# Editing a minibinder against a PIN domain-containing protein

The target is a PIN domain-containing protein from Gammaproteobacteria.

Target sequence: MDNKYHKLYVVDTSVTAKLFIDEELGYEVKQIYRQAIRKEFYLLAPELTCYELTNVLTKAAMPLAEVKEHLRFFEELIKNETLTIVPYSLEILNKASEIASIDTKGQGYISSFDATFHALAILMNAVFITADKSHYRKTKDLVGSIVLLENFYSTG

Starting binder sequence: MTLKEEVKELIKKYGTPDQKEETEYLLKQVDILFPDDDDDVTEDDIDFVDFLASGHFGVEIKRVQ

Predicted complex (target, then binder):
Amino acid sequence: MDNKYHKLYVVDTSVTAKLFIDEELGYEVKQIYRQAIRKEFYLLAPELTCYELTNVLTKAAMPLAEVKEHLRFFEELIKNETLTIVPYSLEILNKASEIASIDTKGQGYISSFDATFHALAILMNAVFITADKSHYRKTKDLVGSIVLLENFYSTG
Amino acid sequence: MTLKEEVKELIKKYGTPDQKEETEYLLKQVDILFPDDDDDVTEDDIDFVDFLASGHFGVEIKRVQ
Repeated sequence: MDNKYHKLYVVDTSVTAKLFIDEELGYEVKQIYRQAIRKEFYLLAPELTCYELTNVLTKAAMPLAEVKEHLRFFEELIKNETLTIVPYSLEILNKASEIASIDTKGQGYISSFDATFHALAILMNAVFITADKSHYRKTKDLVGSIVLLENFYSTG
Repeated sequence: MTLKEEVKELIKKYGTPDQKEETEYLLKQVDILFPDDDDDVTEDDIDFVDFLASGHFGVEIKRVQ
């Protein structure tokens, strides 16, 4: 099997957070991470996700000790290369700026944080997995390279 | 044998009473990704558990042949 059949996905922070917080589509996210462990495809995220995940977990109604256990496990997923964290770069910032500046023709602005994840997907020739329906609607036709989490397994 | 069953067997073999916190941590992390008792275990699943265990127990968990 040559490398062009190995798919790359960028996961946003709200998707990864479903590993730790009991929310809708948690089973699907666990399956995505299991498939990455099995090298069926590869997961990427920009460095921003590390700090966003910390914020999400500290705002969840859970004890601080539990937050720290989850962050420890998150780091182990990175060390094992189940999730690859891509460091900051000007290339990512420039592409994110282009995406965030798109005229959505009255659908509202595109968040620069969401644009960062989407930019990474474009630059790495990957697909951005998001649970954010608003970002998906604004960008599916204008940018592409995006799939809703709720639809990730429904076409397969 | 499920992944959880394999983890539990390896923990019994290599874990000591003074490693209880690490044992509990490892079982919780396996439970996050594999909440059900799946019957199908891949070599990559075992490698993942071995990676976690080697970091916590200071030993490699060997696969049962």

All structures and outcomes here are computed predictions, with no measurements behind them.

## Step 1: Valine in place of Ile32

Ile32, in the binder's second helix, rests against target Leu19, Phe20 and Phe73, and its backbone hydrogen-bonds to target Lys30. With valine, the binder ends up binding about as well as before in the prediction. Val32 only grazes Leu19 and Lys30, while binder Asp40 gains a backbone hydrogen bond to target Arg38. The isoleucine's packing seems dispensable. The parent sequence, meaning the best design so far, stays unchanged.

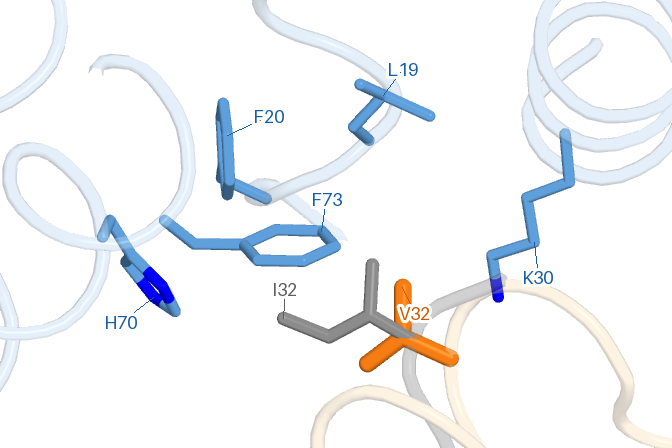
Valine (orange) in place of Ile32 (gray), with target residues in blue, including Leu19, Phe20, Lys30 and Phe73. The close-ups each come from a single predicted structure, whose polar contacts are dashed; the description keeps to bonds found in a majority of the models.

## Step 2: Alanine in place of Leu52

Leu52, in the binder's third helix, lies against target Phe73 and Glu76. The computed verdict on alanine is detrimental, and the edit is dropped. No reliable bound arrangement emerges; a methyl group is probably too short to fill the space.

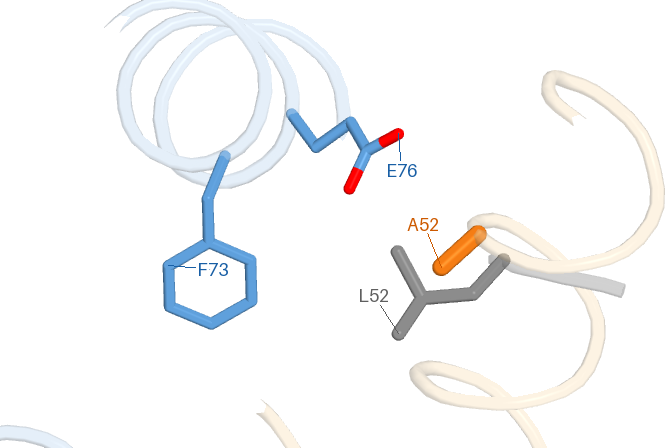
Alanine in place of Leu52, beside target Phe73 and Glu76.

## Step 3: Lysine in place of Gln29

Gln29, in the binder's second helix, touches target Phe73. With lysine introduced, predicted affinity holds about steady, so the parent sequence keeps glutamine. Lys29 still touches Phe73 and adds a salt bridge to target Glu69 and a hydrogen bond to target His70, while binder Ile32 loses contact with target Phe20. That loss, or the cost of stripping water from charged groups, may cancel the gains.

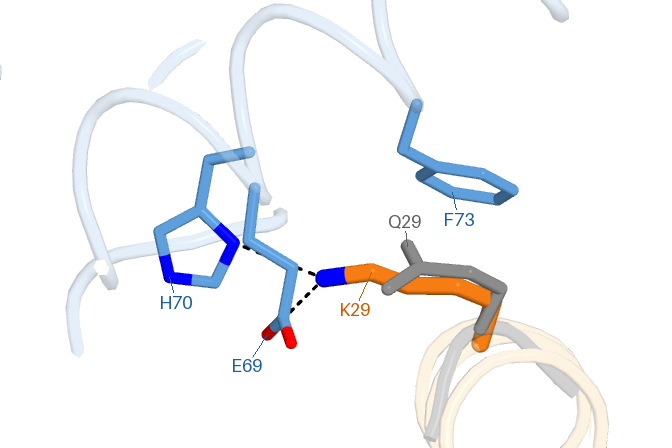
Lysine in place of Gln29, with target Glu69, His70 and Phe73.

## Step 4: Glutamine in place of Leu52

This edit puts an amide where binder Leu52 meets target Phe73 and Glu76. If tested, it is expected to come out behind the parent sequence, and leucine stays. The variant cannot be placed with confidence. Taken with alanine, it suggests that the position needs both bulk and nonpolar character.

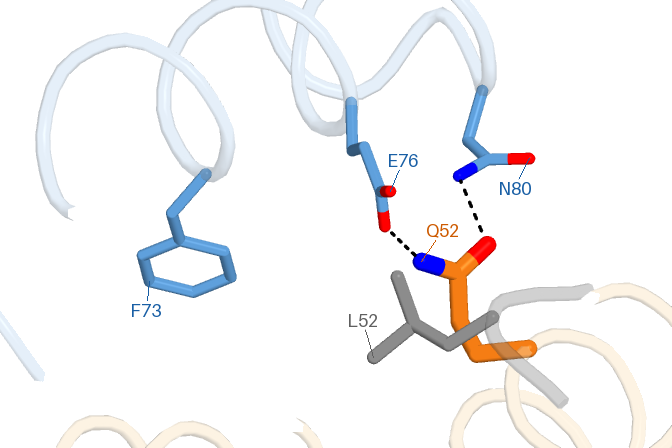
Glutamine in place of Leu52, with target Phe73, Glu76 and Asn80.

## Step 5: Valine in place of Leu33

Leu33, in the binder's second helix, contacts target Phe73 and makes a backbone hydrogen bond to target Arg34. It would seem that valine leaves predicted affinity lower, so it is set aside. The binding geometry is uncertain, but valine has less reach and suits helices less well, and either could matter.

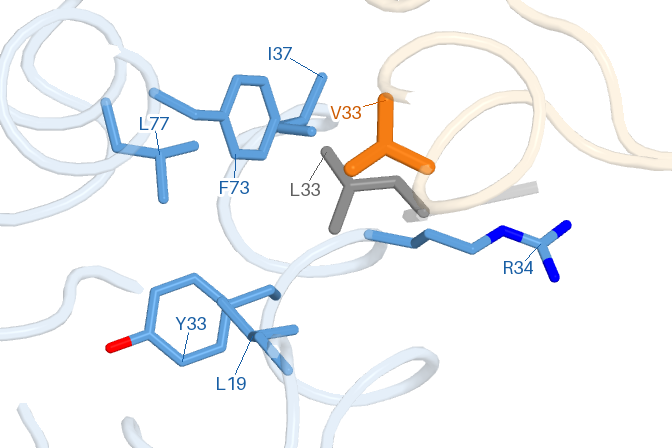
Valine in place of Leu33, near target Arg34, Ile37 and Phe73.

## Step 6: Histidine in place of Phe48

Phe48, in the binder's third helix, nestles among target Ile37, Phe73, Leu77 and Asn80. Owing to histidine, the modelled complex weakens, and the edit is discarded. There are no dependable new contacts to inspect, but a smaller, polar ring probably matches this largely oily patch poorly.

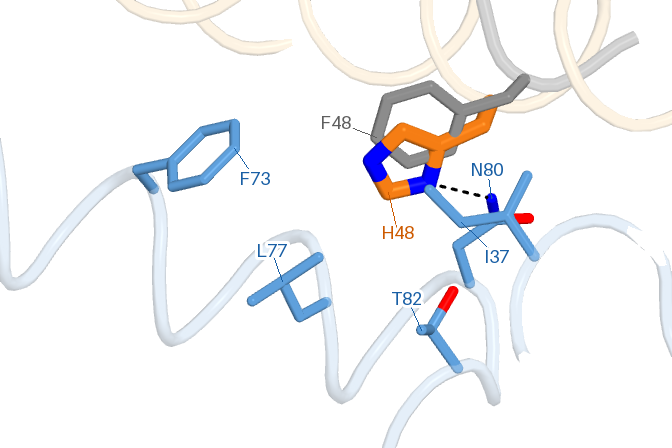
Histidine in place of Phe48, among target Ile37, Phe73, Leu77 and Asn80.

## Step 7: Leucine in place of Phe48

Leucine offers an aliphatic side chain to the same patch that binder Phe48 covers. The binder ends up binding worse in the prediction, so phenylalanine remains. Its placement is again unresolved. Hydrophobicity alone appears insufficient, and the large, flat ring may be what fits.

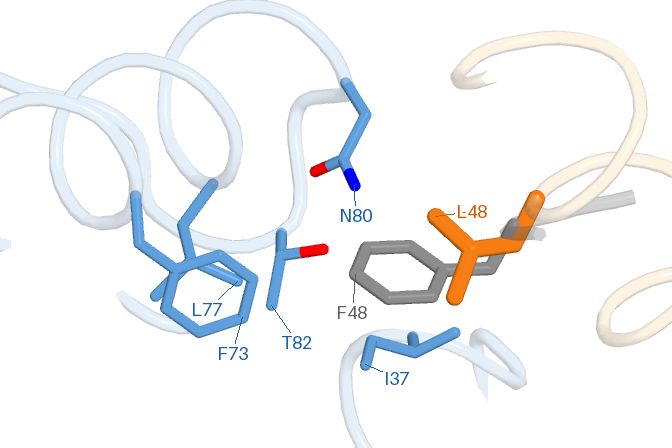
Leucine in place of Phe48, among target Ile37, Phe73, Leu77 and Asn80.

## Step 8: Isoleucine in place of Phe34

Phe34, in the loop after the binder's second helix, leans on target Arg34. The predicted verdict on isoleucine is detrimental, and the parent sequence stands. The complex is too uncertain to read, though an aromatic face can lie against arginine in a way a branched chain cannot.

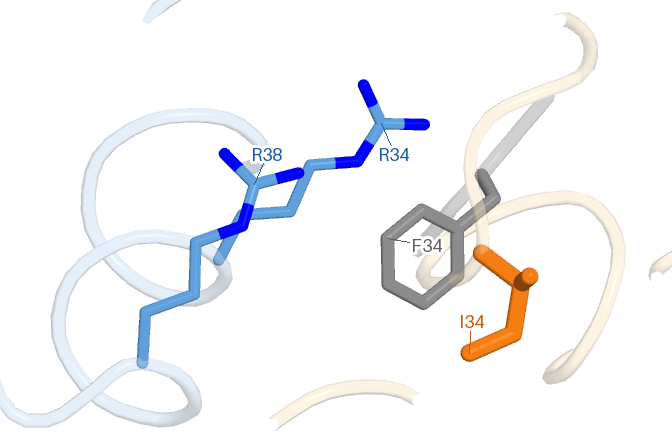
Isoleucine in place of Phe34, beside target Arg34 and Arg38.

## Step 9: Glutamate in place of Asp45

Asp45, in the binder's third helix, forms a salt bridge with target Arg38. With glutamate introduced, predicted affinity rises sharply, and the edit enters the parent sequence. Glu45 keeps the bridge and also packs along Arg38. Binder Asp44 gains packing against target Lys39, while binder Tyr25 loses contacts with target Arg72 and Phe73. The extra methylene plausibly gives better reach, and glutamate also favors helices more than aspartate does.

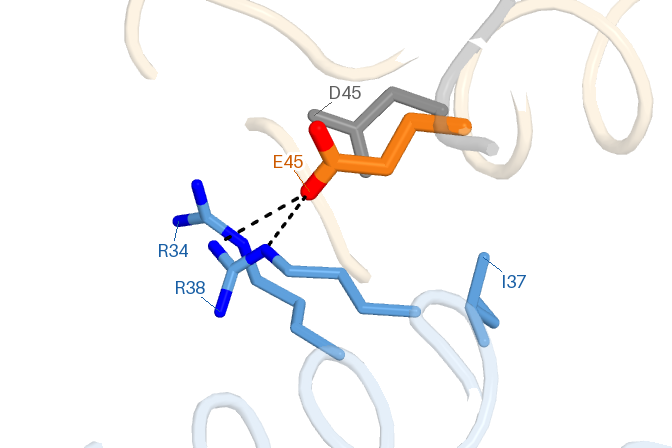
Glutamate in place of Asp45, with target Arg34, Ile37 and Arg38.

## Step 10: Glutamine in place of Glu45

Binder Glu45 meets target Arg38 through both packing and charge, and glutamine is its neutral counterpart. If tested, this variant is expected to fall far behind the parent sequence, so glutamate stays. No trustworthy binding mode is found. Since the lengths match, the negative charge is probably what is missed.

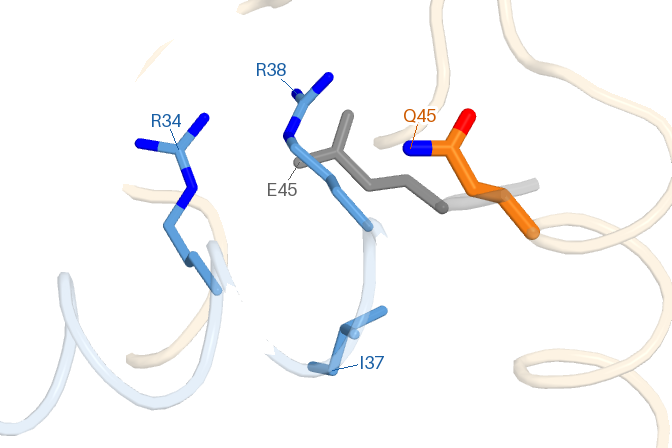
Glutamine in place of Glu45, with target Arg34, Ile37 and Arg38.

## Step 11: Tyrosine in place of Gln29

Binder Gln29 still touches only target Phe73. It would seem that tyrosine leaves predicted affinity higher, and it is carried forward. Tyr29 fits against target Phe20, Glu69, His70 and Phe73, hydrogen-bonding to both the side chain and backbone of His70. Binder Tyr25 regains its contacts with target Arg72 and Phe73, while binder Ile32 loses its hydrophobic ones. A ring tipped with a hydroxyl likely suits this mixed aromatic and polar surface better than flexible glutamine or lysine.

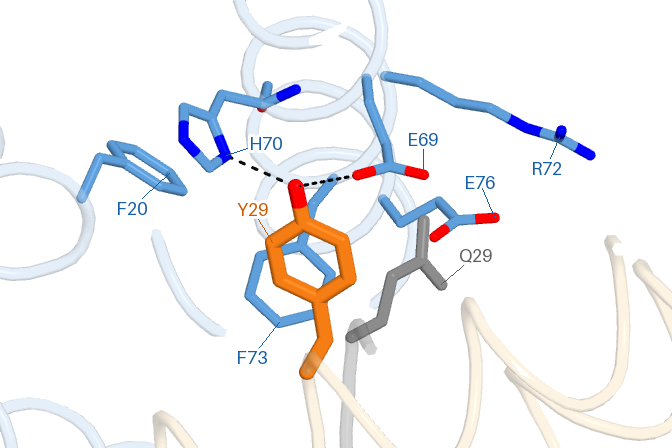
Tyrosine in place of Gln29, near target Phe20, Glu69, His70 and Phe73.

## Step 12: Arginine in place of Leu33

In the current parent sequence, binder Leu33 sits against target Phe73. Owing to arginine, the predicted complex weakens greatly, and leucine is retained. The variant has no well-defined position on the target. A long cation may be unwelcome beside a hydrophobic ring and near the target's positive Lys30 and Arg34.

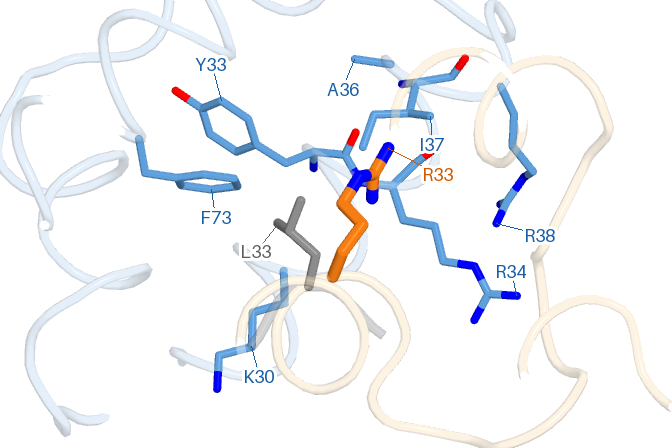
Arginine in place of Leu33, laid onto the earlier design's pose, near target Lys30, Arg34, Arg38 and Phe73.

## Step 13: Alanine in place of Asp31

Asp31, in the binder's second helix, makes no lasting contact with the target. As for alanine, the binder ends up with better predicted binding, and the edit is kept. Ala31 has no persistent contact either. Binder Leu33 recovers its backbone hydrogen bond to target Arg34, while binder Glu45 loses a salt bridge to that arginine. These shifts do not clearly explain the gain; alanine may stabilize the helix.

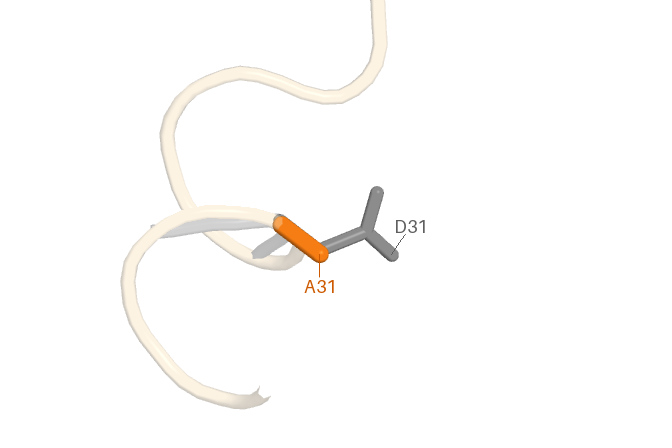
Alanine in place of Asp31, with no target residue close enough to draw.

## Step 14: Glutamate in place of Leu33

Binder Leu33 now holds target Arg34 through its backbone and also touches target Phe73. The computed verdict on glutamate is strongly detrimental, and it is not adopted. No credible docked structure results. With valine and both charges faring worse, the site appears to need a nonpolar side chain with leucine's reach.

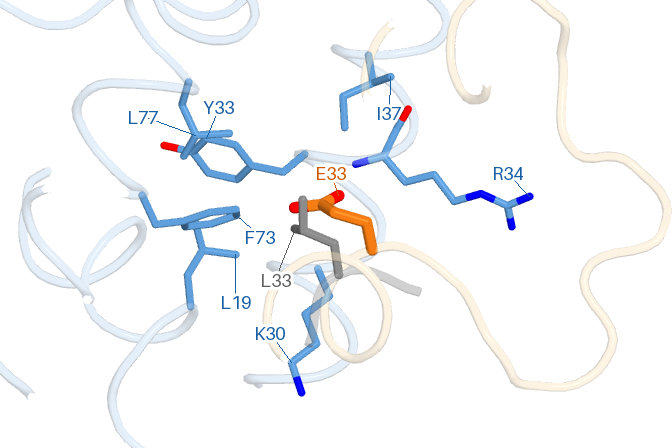
Glutamate in place of Leu33, near target Lys30, Arg34, Ile37 and Phe73.

## Step 15: Isoleucine in place of Phe34, in the updated parent sequence

Binder Phe34 now contacts target Ile37 as well as Arg34. With isoleucine introduced, predicted affinity falls steeply, so phenylalanine stays. Ile34 merely brushes Arg34, and backbone-mediated hydrogen bonds vanish between binder Leu33 and target Arg34 and between binder Tyr29 and target His70. New contacts elsewhere, including a salt bridge from binder Asp38 to target Arg34, apparently cannot make up for the ring.

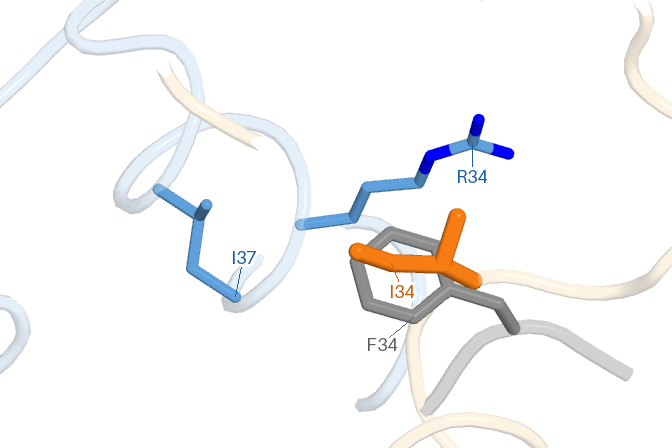
Isoleucine in place of Phe34, beside target Arg34 and Ile37.

## Step 16: Asparagine in place of His56

His56, in the binder's third helix, hydrogen-bonds to target Arg72 and Glu76 and rests on the arginine. If tested, asparagine is expected to trail the parent sequence, so histidine remains. Asn56 keeps only the hydrogen bond to Arg72, suggesting that the smaller amide cannot span both partners.

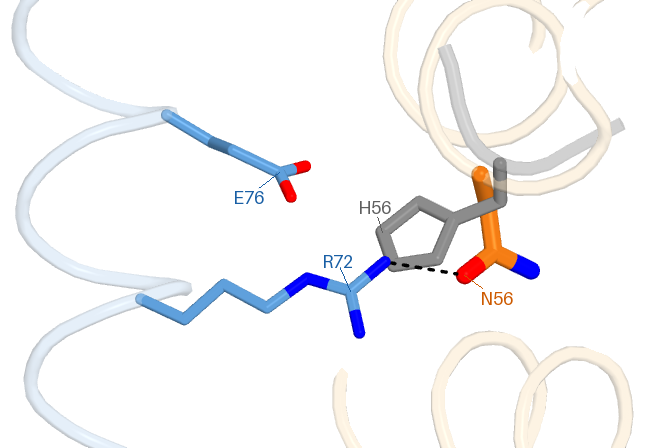
Asparagine in place of His56, with target Arg72 and Glu76.

## Step 17: Leucine in place of Val41

Val41 lies in a binder loop and has no consistent target contact. It would seem that leucine leaves predicted affinity much lower, and the edit is dropped. Leu41 does not engage the target either, though binder Tyr29 loses a hydrogen bond to target Glu69. That hardly explains so large a fall; the loop's shape may be disturbed.

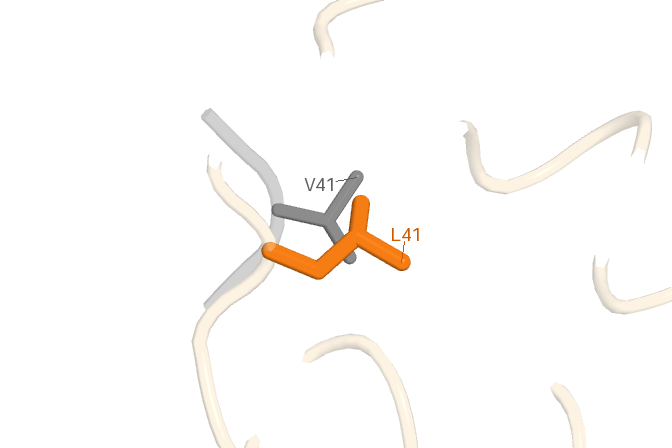
Leucine in place of Val41, with no target residue near enough to draw.

## What this target wants from a binder

The best design carries tyrosine in place of Gln29, alanine in place of Asp31 and glutamate in place of Asp45, and is predicted to bind far better than the start.

Final binder sequence: MTLKEEVKELIKKYGTPDQKEETEYLLKYVAILFPDDDDDVTEDEIDFVDFLASGHFGVEIKRVQ

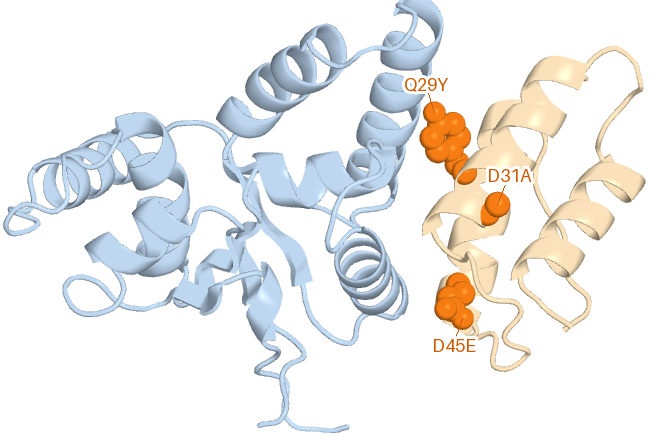
The final complex, with the target pale blue, the binder pale orange and side chains that differ from the start as orange spheres.

The predictions favor a hydrophobic center around target Phe73, supplied by binder Leu33, Phe48 and Leu52. Beside it, they favor tyrosine at binder position 29, which combines ring packing with hydrogen bonds to target Glu69 and His70. Binder Tyr25, Lys28 and Phe51 also line the interface, but their preferences are untested.

The target's arginines each have a favored partner: phenylalanine at binder position 34 for Arg34, glutamate at 45 for Arg38, and histidine at 56 for Arg72 together with Glu76. Away from direct contact, the predictions prefer alanine to aspartate at binder position 31 and valine to leucine at 41.

They tolerate valine at binder position 32, but weigh against smaller or more polar side chains in the hydrophobic center, either charge at 33, loss of the ring at 34 or 56, and a neutral amide at 45.